# Tuning a nanobody against an AraC-type DNA-binding protein

The target is an AraC-type DNA-binding domain-containing protein from an unclassified Pantoea, possibly just one domain of it. The site is largely helical, with aromatic and aliphatic side chains among charged and polar ones.

Target sequence: MVDSQKIIEGLTDWINLRLSEPLTIDKIAHRSGYTKWHLQRMFRRVKGTTLIAYIRNQRLEKAYAELLQTADSLSTVAQRNGFNSPESFSRAFTQRFILTPTEFRRIHNSAD

Starting nanobody: EVQLVESGGGLVQAGGSLRLSCVASGIPFDGGANAWYRQPPGNERDWVATILPSFEVYADSVKGRFTVSRDNAKNTLYLQMNSLEPEDTATYYCWDMRRRIWGQGTLVTVSS

The two are predicted to dock like this:
Amino acid sequence: MVDSQKIIEGLTDWINLRLSEPLTIDKIAHRSGYTKWHLQRMFRRVKGTTLIAYIRNQRLEKAYAELLQTADSLSTVAQRNGFNSPESFSRAFTQRFILTPTEFRRIHNSAD
Amino acid sequence: EVQLVESGGGLVQAGGSLRLSCVASGIPFDGGANAWYRQPPGNERDWVATILPSFEVYADSVKGRFTVSRDNAKNTLYLQMNSLEPEDTATYYCWDMRRRIWGQGTLVTVSS
Repeated sequence: MVDSQKIIEGLTDWINLRLSEPLTIDKIAHRSGYTKWHLQRMFRRVKGTTLIAYIRNQRLEKAYAELLQTADSLSTVAQRNGFNSPESFSRAFTQRFILTPTEFRRIHNSAD
Repeated sequence: EVQLVESGGGLVQAGGSLRLSCVASGIPFDGGANAWYRQPPGNERDWVATILPSFEVYADSVKGRFTVSRDNAKNTLYLQMNSLEPEDTATYYCWDMRRRIWGQGTLVTVSS
């Protein structure tokens, strides 16, 4: 378990530097040196979530930052973060953050 | 009822440091997005920093000088401000995205 924690921490560090790239379980397993099955079980045990759910959550947080730091369209932000459509992005973002991406940007840009 | 109360503002000389706190009452911080914004005198409210479960994001004007952190056990959001400049003079506001609430603000004045 201690060794598993170090392995998963190193893997998440590697993943978080590459969130804009295609990240398949095959690529991640190859990097880790474990089979896909063993990696996914070890990841769930250490992080309490699936590898796929972890990557999706990290991408949503990255999209949050992109909405604050850029004027890129919602379509561009969605594509960069691996969402199939602006609609699927908006639903996932709103479920995670309660505000729609559009409303969030409006609040960020508001003056009172 | 949920409230956010900022504290730690005051008068400081340029080059100095200040640590702001924001305490949540009622329902604790839940690991979502919490942020600091600021409103310079006579100007619009600007985003400063956001803390997310996986990382922190900073406005370009404060990168390397400000650090956002969160202590969920104490229900407290922090902003450590170093190398303060007169342009950092503003009322600083704590924000909870999920609950859509703002604090009352704490005034920071940086003298030259």

Numbering runs sequentially along each chain, without an antibody scheme. Initially, the binder's CDR2 loop meets target Gln58, Glu61, Tyr64, Phe97 and their neighbors, while CDR3 covers a patch including target Leu99, Phe104 and Ile107. Every structure and binding effect here is computed, not measured. Each round is compared with the parent sequence, the best design up to that point.

## Round 1: R100Y

What does R100Y do in CDR3?

It is predicted to be tolerated, and the parent sequence stays. Arg100 touches target Leu99, and tyrosine reaches Ile107 as well, but the added contact brings no clear benefit.

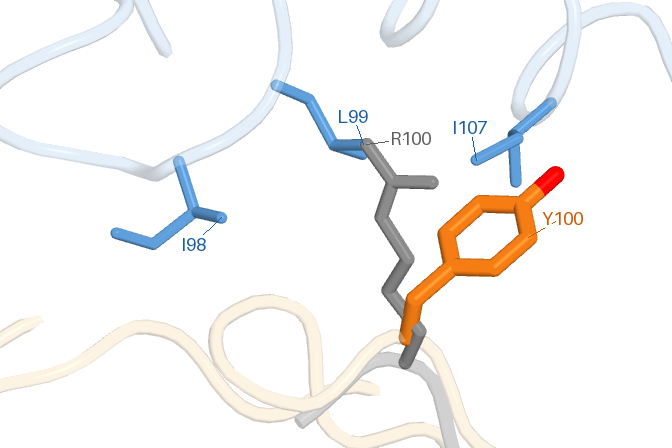
R100Y beside target Ile98, Leu99 and Ile107, with the old side chain gray, the new one orange and target residues blue. These views use one predicted model apiece and draw its polar contacts as dashes; the text goes by what most predictions agree on, which may be fewer bonds.

## Round 2: T50I and S54Y

How does CDR2 respond to T50I with S54Y?

The modelled interface deteriorates sharply. In the parent sequence, Thr50 rests against target Tyr64 and Ser54 hydrogen-bonds to target Gln58 and Glu61. The variant cannot be placed reliably. Added bulk or lost hydrogen bonds could be responsible, but neither mutation is isolated here.

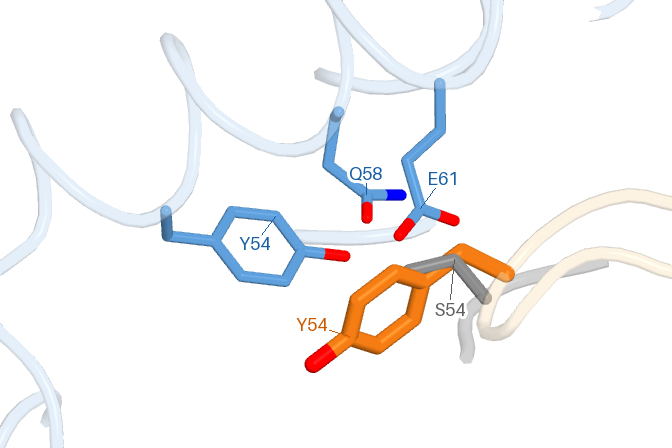
The binder's S54Y near the target's Tyr54, Gln58 and Glu61.

## Round 3: L52W

What follows when L52W enlarges a CDR2 side chain?

Predicted binding is stronger, and the mutation is carried forward. Leu52 contacts target Glu61, Tyr64 and Phe97, whereas Trp52 meets Tyr64, Phe97 and Phe104. The broad indole ring plausibly suits this aromatic cluster.

The binder also shifts. Its Trp47 leaves target His108 and gains Tyr64 and Ala65, while its Tyr37 picks up His108. Binder Ala33 and Pro53 lose touch with target Tyr64 and Glu61, respectively.

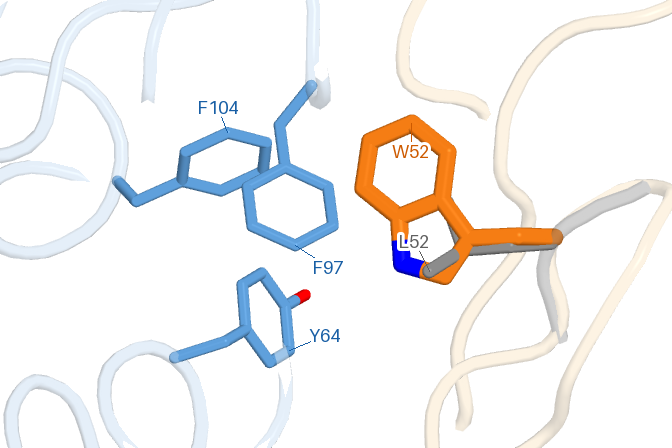
L52W with target Tyr64, Phe97 and Phe104, the old binder laid onto the new pose.

## Round 4: F55Y and V57Y

How do two CDR2 tyrosines, F55Y and V57Y, fare?

The calculation strongly disfavors them and yields no dependable binding arrangement. In the parent sequence, Phe55 lies against target Glu61, Arg96 and Phe97, and Val57 against target Tyr64 and Ala65. An extra hydroxyl at 55, a large ring at 57, or both may fit poorly.

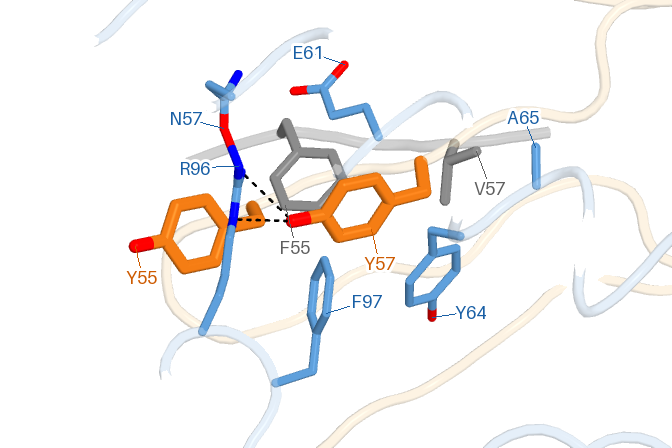
V57Y and F55Y with target Asn57, Glu61, Tyr64, Ala65, Arg96 and Phe97.

## Round 5: W95M

What is the effect of W95M in CDR3?

Predicted binding is weaker. Trp95 covers target Phe104 and Ile107, while methionine only grazes Ile107. Binder Met97 also loses target Leu99, and binder Trp102 loses Ile107, suggesting that the large ring supports neighboring contacts too.

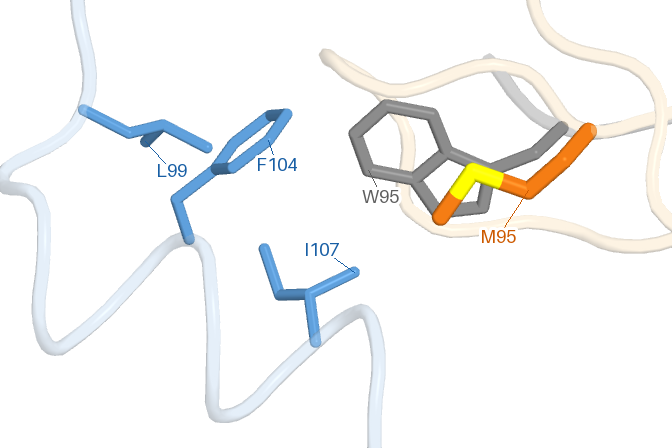
W95M near target Leu99, Phe104 and Ile107.

## Round 6: W52I

What happens when W52I puts a branched side chain in CDR2?

The mutation is predicted to be severely damaging. Trp52 engages target Tyr64, Phe97 and Phe104, but no trustworthy complex emerges with isoleucine. Both leucine and isoleucine fall short of tryptophan, so hydrophobicity alone seems insufficient here.

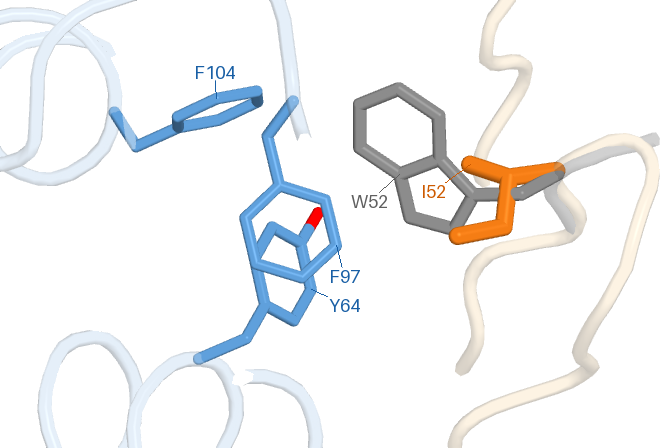
W52I with target Tyr64, Phe97 and Phe104, the variant overlaid on the earlier pose.

## Round 7: F55L

How does F55L affect the CDR2 interface?

Predicted binding is much weaker, and the binder's placement becomes uncertain. Leucine remains hydrophobic but probably cannot reproduce the flat surface that Phe55 offers target Glu61, Arg96 and Phe97.

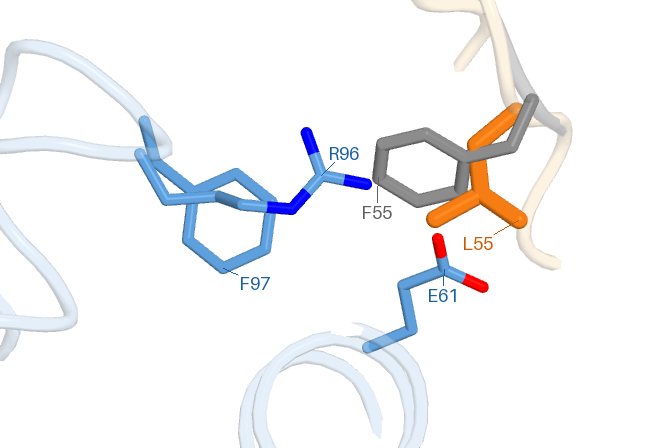
F55L with target Glu61, Arg96 and Phe97, the variant overlaid on the earlier pose.

## Round 8: T50L

What comes of T50L in CDR2?

It is heavily disfavored by the calculation. Thr50 now both touches and hydrogen-bonds to target Tyr64. Leucine is larger and has no hydroxyl, either of which might explain why the variant finds no convincing fit.

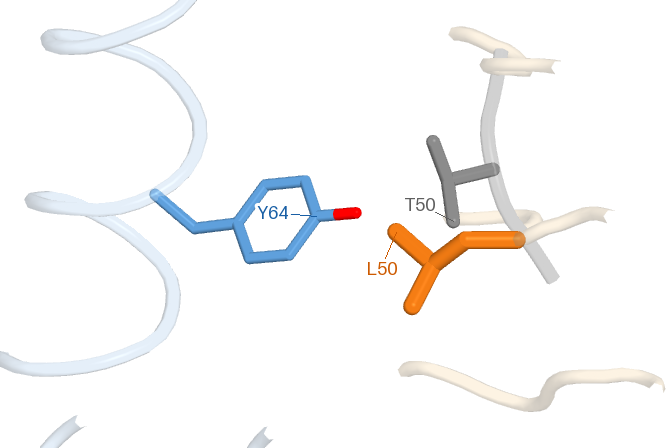
T50L beside target Tyr64.

## Round 9: R98A

What results from trimming a CDR3 arginine with R98A?

Predicted binding is essentially unchanged, so the parent sequence is retained. Neither Arg98 nor Ala98 holds a steady contact with the target in this pose, which fits the neutral result.

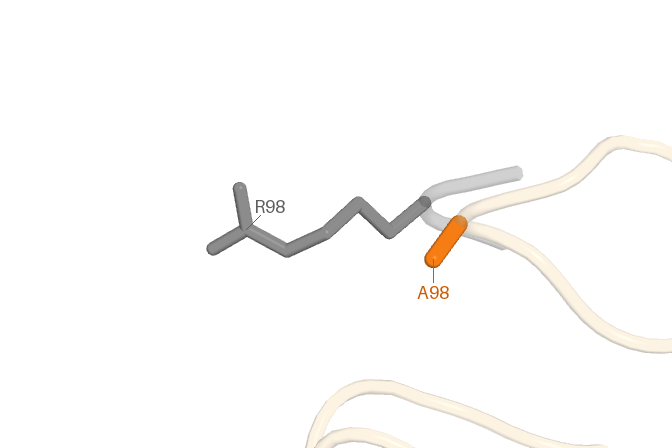
R98A, with no target residue close enough to draw.

## Round 10: V57P and R98A

How does V57P in CDR2 fare together with R98A?

The modelled interface improves, and both mutations enter the parent sequence. Pro57 keeps valine's contact with target Tyr64 but gives up Ala65, while binder Phe55 gains Tyr64. Position 98 still has no lasting partner. Because R98A alone is neutral, V57P is the likely contributor, perhaps by restricting the loop's shape.

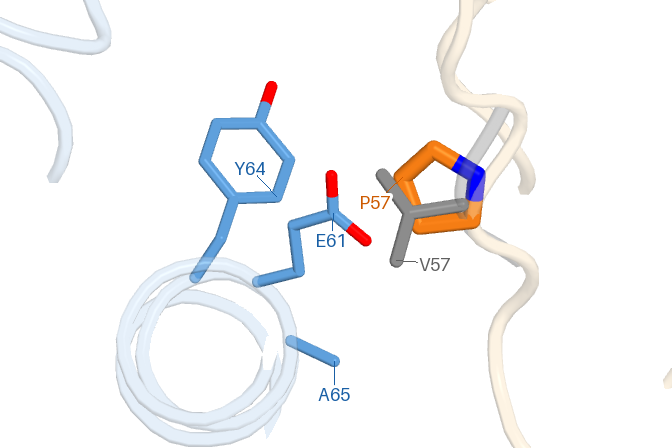
V57P near target Glu61, Tyr64 and Ala65.

## Round 11: T50S and P57G

What do the smaller CDR2 residues of T50S and P57G bring?

Predicted binding becomes far weaker, with no reliable orientation for the binder. Thr50 and Pro57 both adjoin target Tyr64. Serine keeps the hydroxyl but loses a methyl group, and glycine frees the backbone. Either could loosen the fit, and their effects cannot be separated.

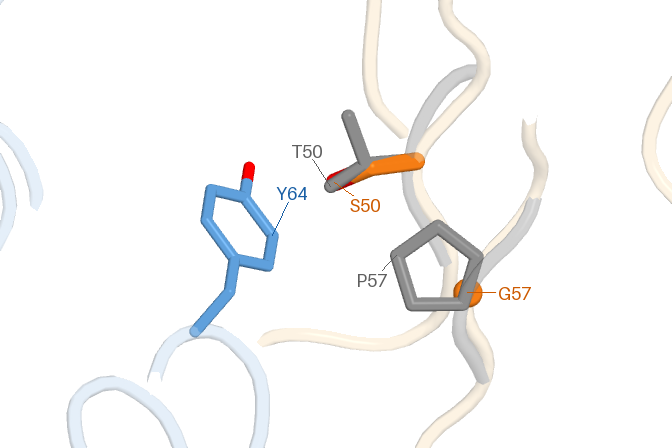
T50S and P57G around target Tyr64, the variant overlaid on the earlier pose.

## Round 12: S54R

How is a positive charge in CDR2, from S54R, received?

The calculation strongly disfavors it. Ser54 no longer has a stable target contact, yet arginine leaves the complex poorly defined. Crowding or repulsion from nearby target Arg96 is a possible cause.

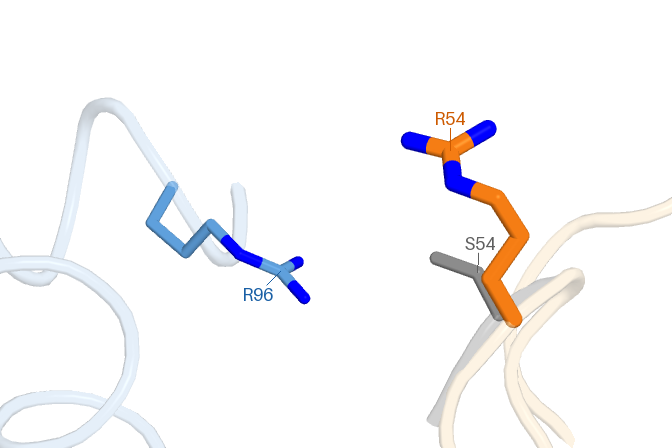
S54R near target Arg96, the variant overlaid on the earlier pose.

## Round 13: F55K

What happens when F55K exchanges a CDR2 ring for a charged chain?

The modelled interface deteriorates greatly, leaving no credible placement. Phe55 sits among target Glu61, Tyr64 and Phe97. Lysine could in principle pair with the glutamate, but that apparently cannot replace the ring's packing.

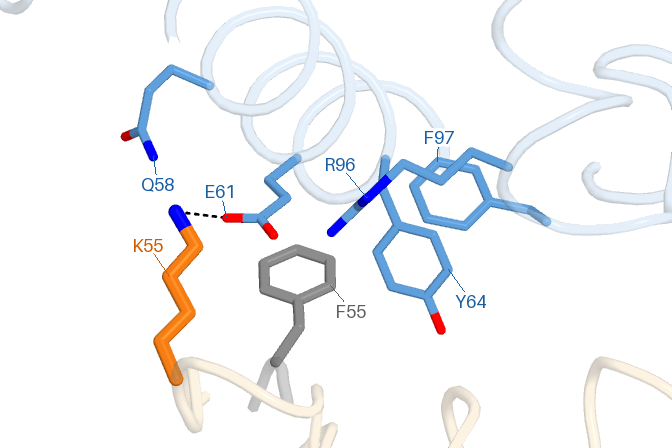
F55K with target Gln58, Glu61, Tyr64, Arg96 and Phe97.

## Round 14: D30S, N34Q, S54D and M97I

What is the combined effect of D30S, N34Q, S54D and M97I?

The set is predicted to be advantageous and is carried forward. CDR1 positions 30 and 34 make no consistent target contact before or after. In CDR2, Asp54 forms a salt bridge with target Arg96, where serine has no partner. In CDR3, Ile97 keeps methionine's contacts with target Leu99 and Phe104 but drops Ile98.

Elsewhere, binder Trp52 and Ala98 gain target Ile98, binder Trp95 gains contact with target Phe104, and binder Tyr37 loses target His108. The salt bridge is an appealing explanation given the S54R result, but no single mutation can be credited.

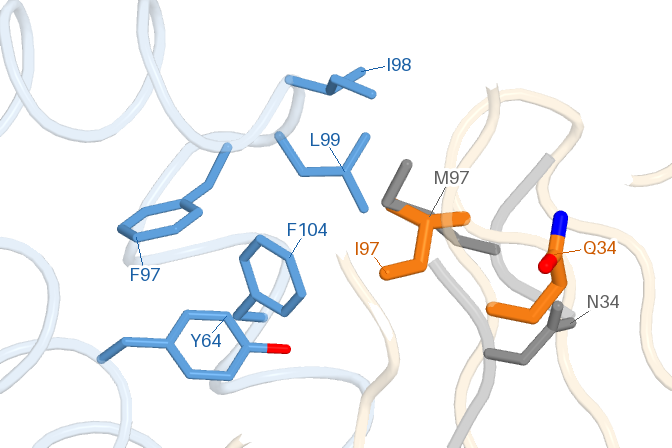
M97I and N34Q with target Tyr64, Phe97, Ile98, Leu99 and Phe104.

## Round 15: F55L

How does F55L behave in this parent sequence?

It is predicted to be damaging, though less so than in round 7. Leu55 retains target Glu61 but loses Tyr64 and Phe97, supporting the idea that phenylalanine's aromatic contacts matter.

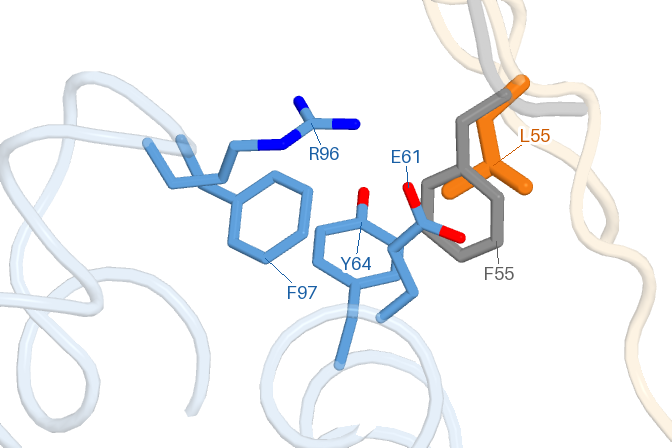
F55L near target Glu61, Tyr64, Arg96 and Phe97.

## Round 16: F55D, P57Q, Y58G and A98N

What follows from F55D, P57Q and Y58G in CDR2, plus A98N in CDR3?

Predicted binding is much weaker, and the variant's position is unresolved. The mutations replace Phe55 against target Glu61, Tyr64 and Phe97, Pro57 against target Tyr64, and Ala98 against target Ile98. Binder Tyr58 only brushes target Gln69. Losing Phe55 is a reasonable suspect, although the others may contribute.

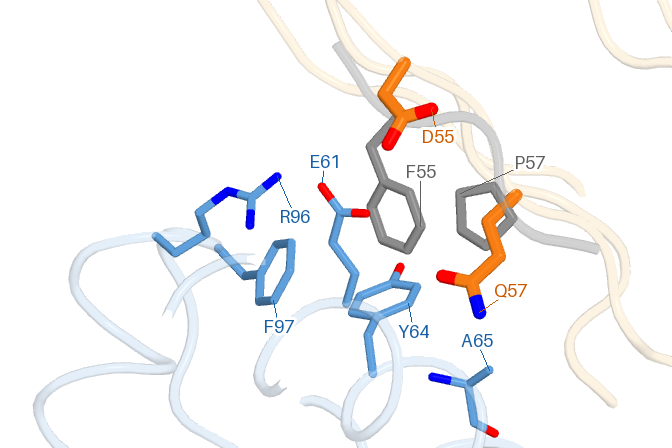
F55D and P57Q with target Glu61, Tyr64, Ala65, Arg96 and Phe97, the variant overlaid on the earlier pose.

## Round 17: P57L

What does P57L do to CDR2?

It is predicted to be highly damaging. Leucine keeps proline's contact with target Tyr64 and adds Glu61, while binder Phe55 and Ile97 gain target Arg96 and Ile98, respectively. However, binder Trp52 loses target Ile98 and Phe104, and binder Tyr37 loses target Ile107. The new contacts seem to come at the expense of more valuable ones.

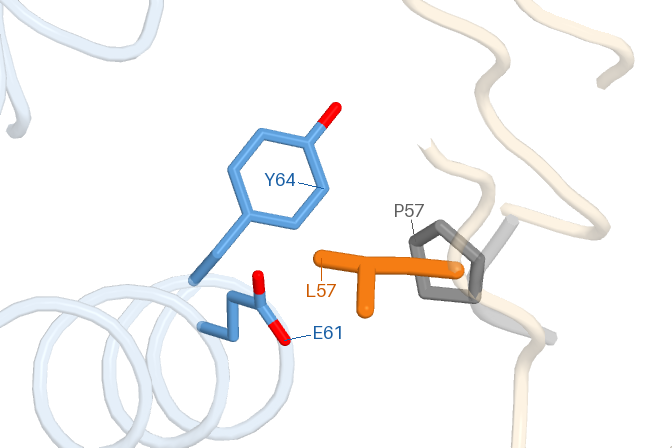
P57L beside target Glu61 and Tyr64.

## Round 18: F55H

How does a different CDR2 ring, introduced by F55H, compare?

The calculation disfavors it by a wide margin and cannot settle on a binding mode. Histidine is smaller and more polar than phenylalanine, so it may pack less well among target Glu61, Tyr64 and Phe97.

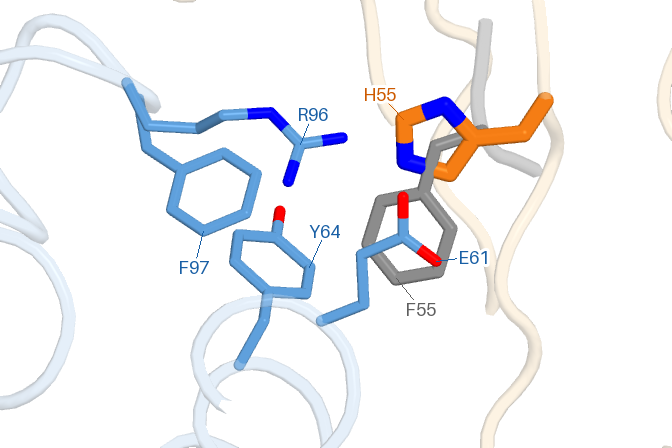
F55H with target Glu61, Tyr64, Arg96 and Phe97, the variant overlaid on the earlier pose.

## Round 19: A59W

What comes of adding bulk to CDR2 with A59W?

The mutation is predicted to be tolerated, and the parent sequence stands. Ala59 scarcely reaches target Gln69, whereas Trp59 lies against it and binder Asp60 gains a hydrogen bond to it. These contacts do not explain the lack of improvement.

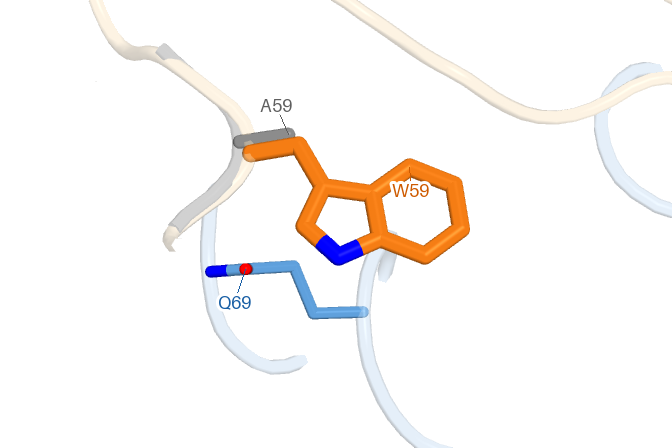
A59W beside target Gln69.

## The resulting design

The best design comes from round 14 and carries D30S, N34Q, L52W, S54D, V57P, M97I and R98A. Its predicted binding is far stronger than the starting nanobody's, and its interface is modelled with moderate confidence.

Final nanobody: EVQLVESGGGLVQAGGSLRLSCVASGIPFSGGAQAWYRQPPGNERDWVATIWPDFEPYADSVKGRFTVSRDNAKNTLYLQMNSLEPEDTATYYCWDIARRIWGQGTLVTVSS

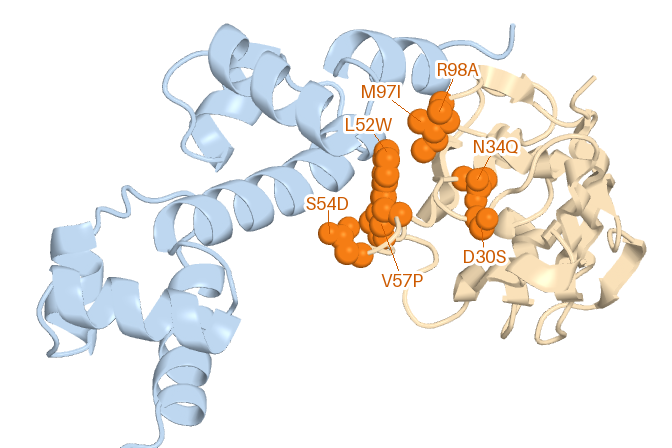
The whole final complex, with the target pale blue, the binder pale orange and side chains that differ from the start as orange spheres.

## What this target wants from a binder

The predictions favor close packing around target Tyr64, Phe97 and Phe104. On the binder, that means a broad tryptophan at 52 and a nonpolar phenylalanine ring at 55, supported by a small, hydrogen-bonding threonine at 50 and a compact proline at 57.

The adjoining patch of target Leu99, Phe104 and Ile107 is covered by binder Trp95, preferred over methionine, and a hydrophobic residue at 97. Binder framework Trp47 adds contacts along the target helix from Tyr64 to Gln69. An acidic residue at binder position 54 appears to suit target Arg96, though its benefit is seen only in combination.

The calculations argue against aliphatic replacements at binder position 52, leucine, lysine or histidine at 55, leucine at 50 or 57, and arginine at 54. Binder positions 59, 98 and 100 tolerate the single mutations tried, but the extra contacts at 59 and 100 bring no clear predicted gain.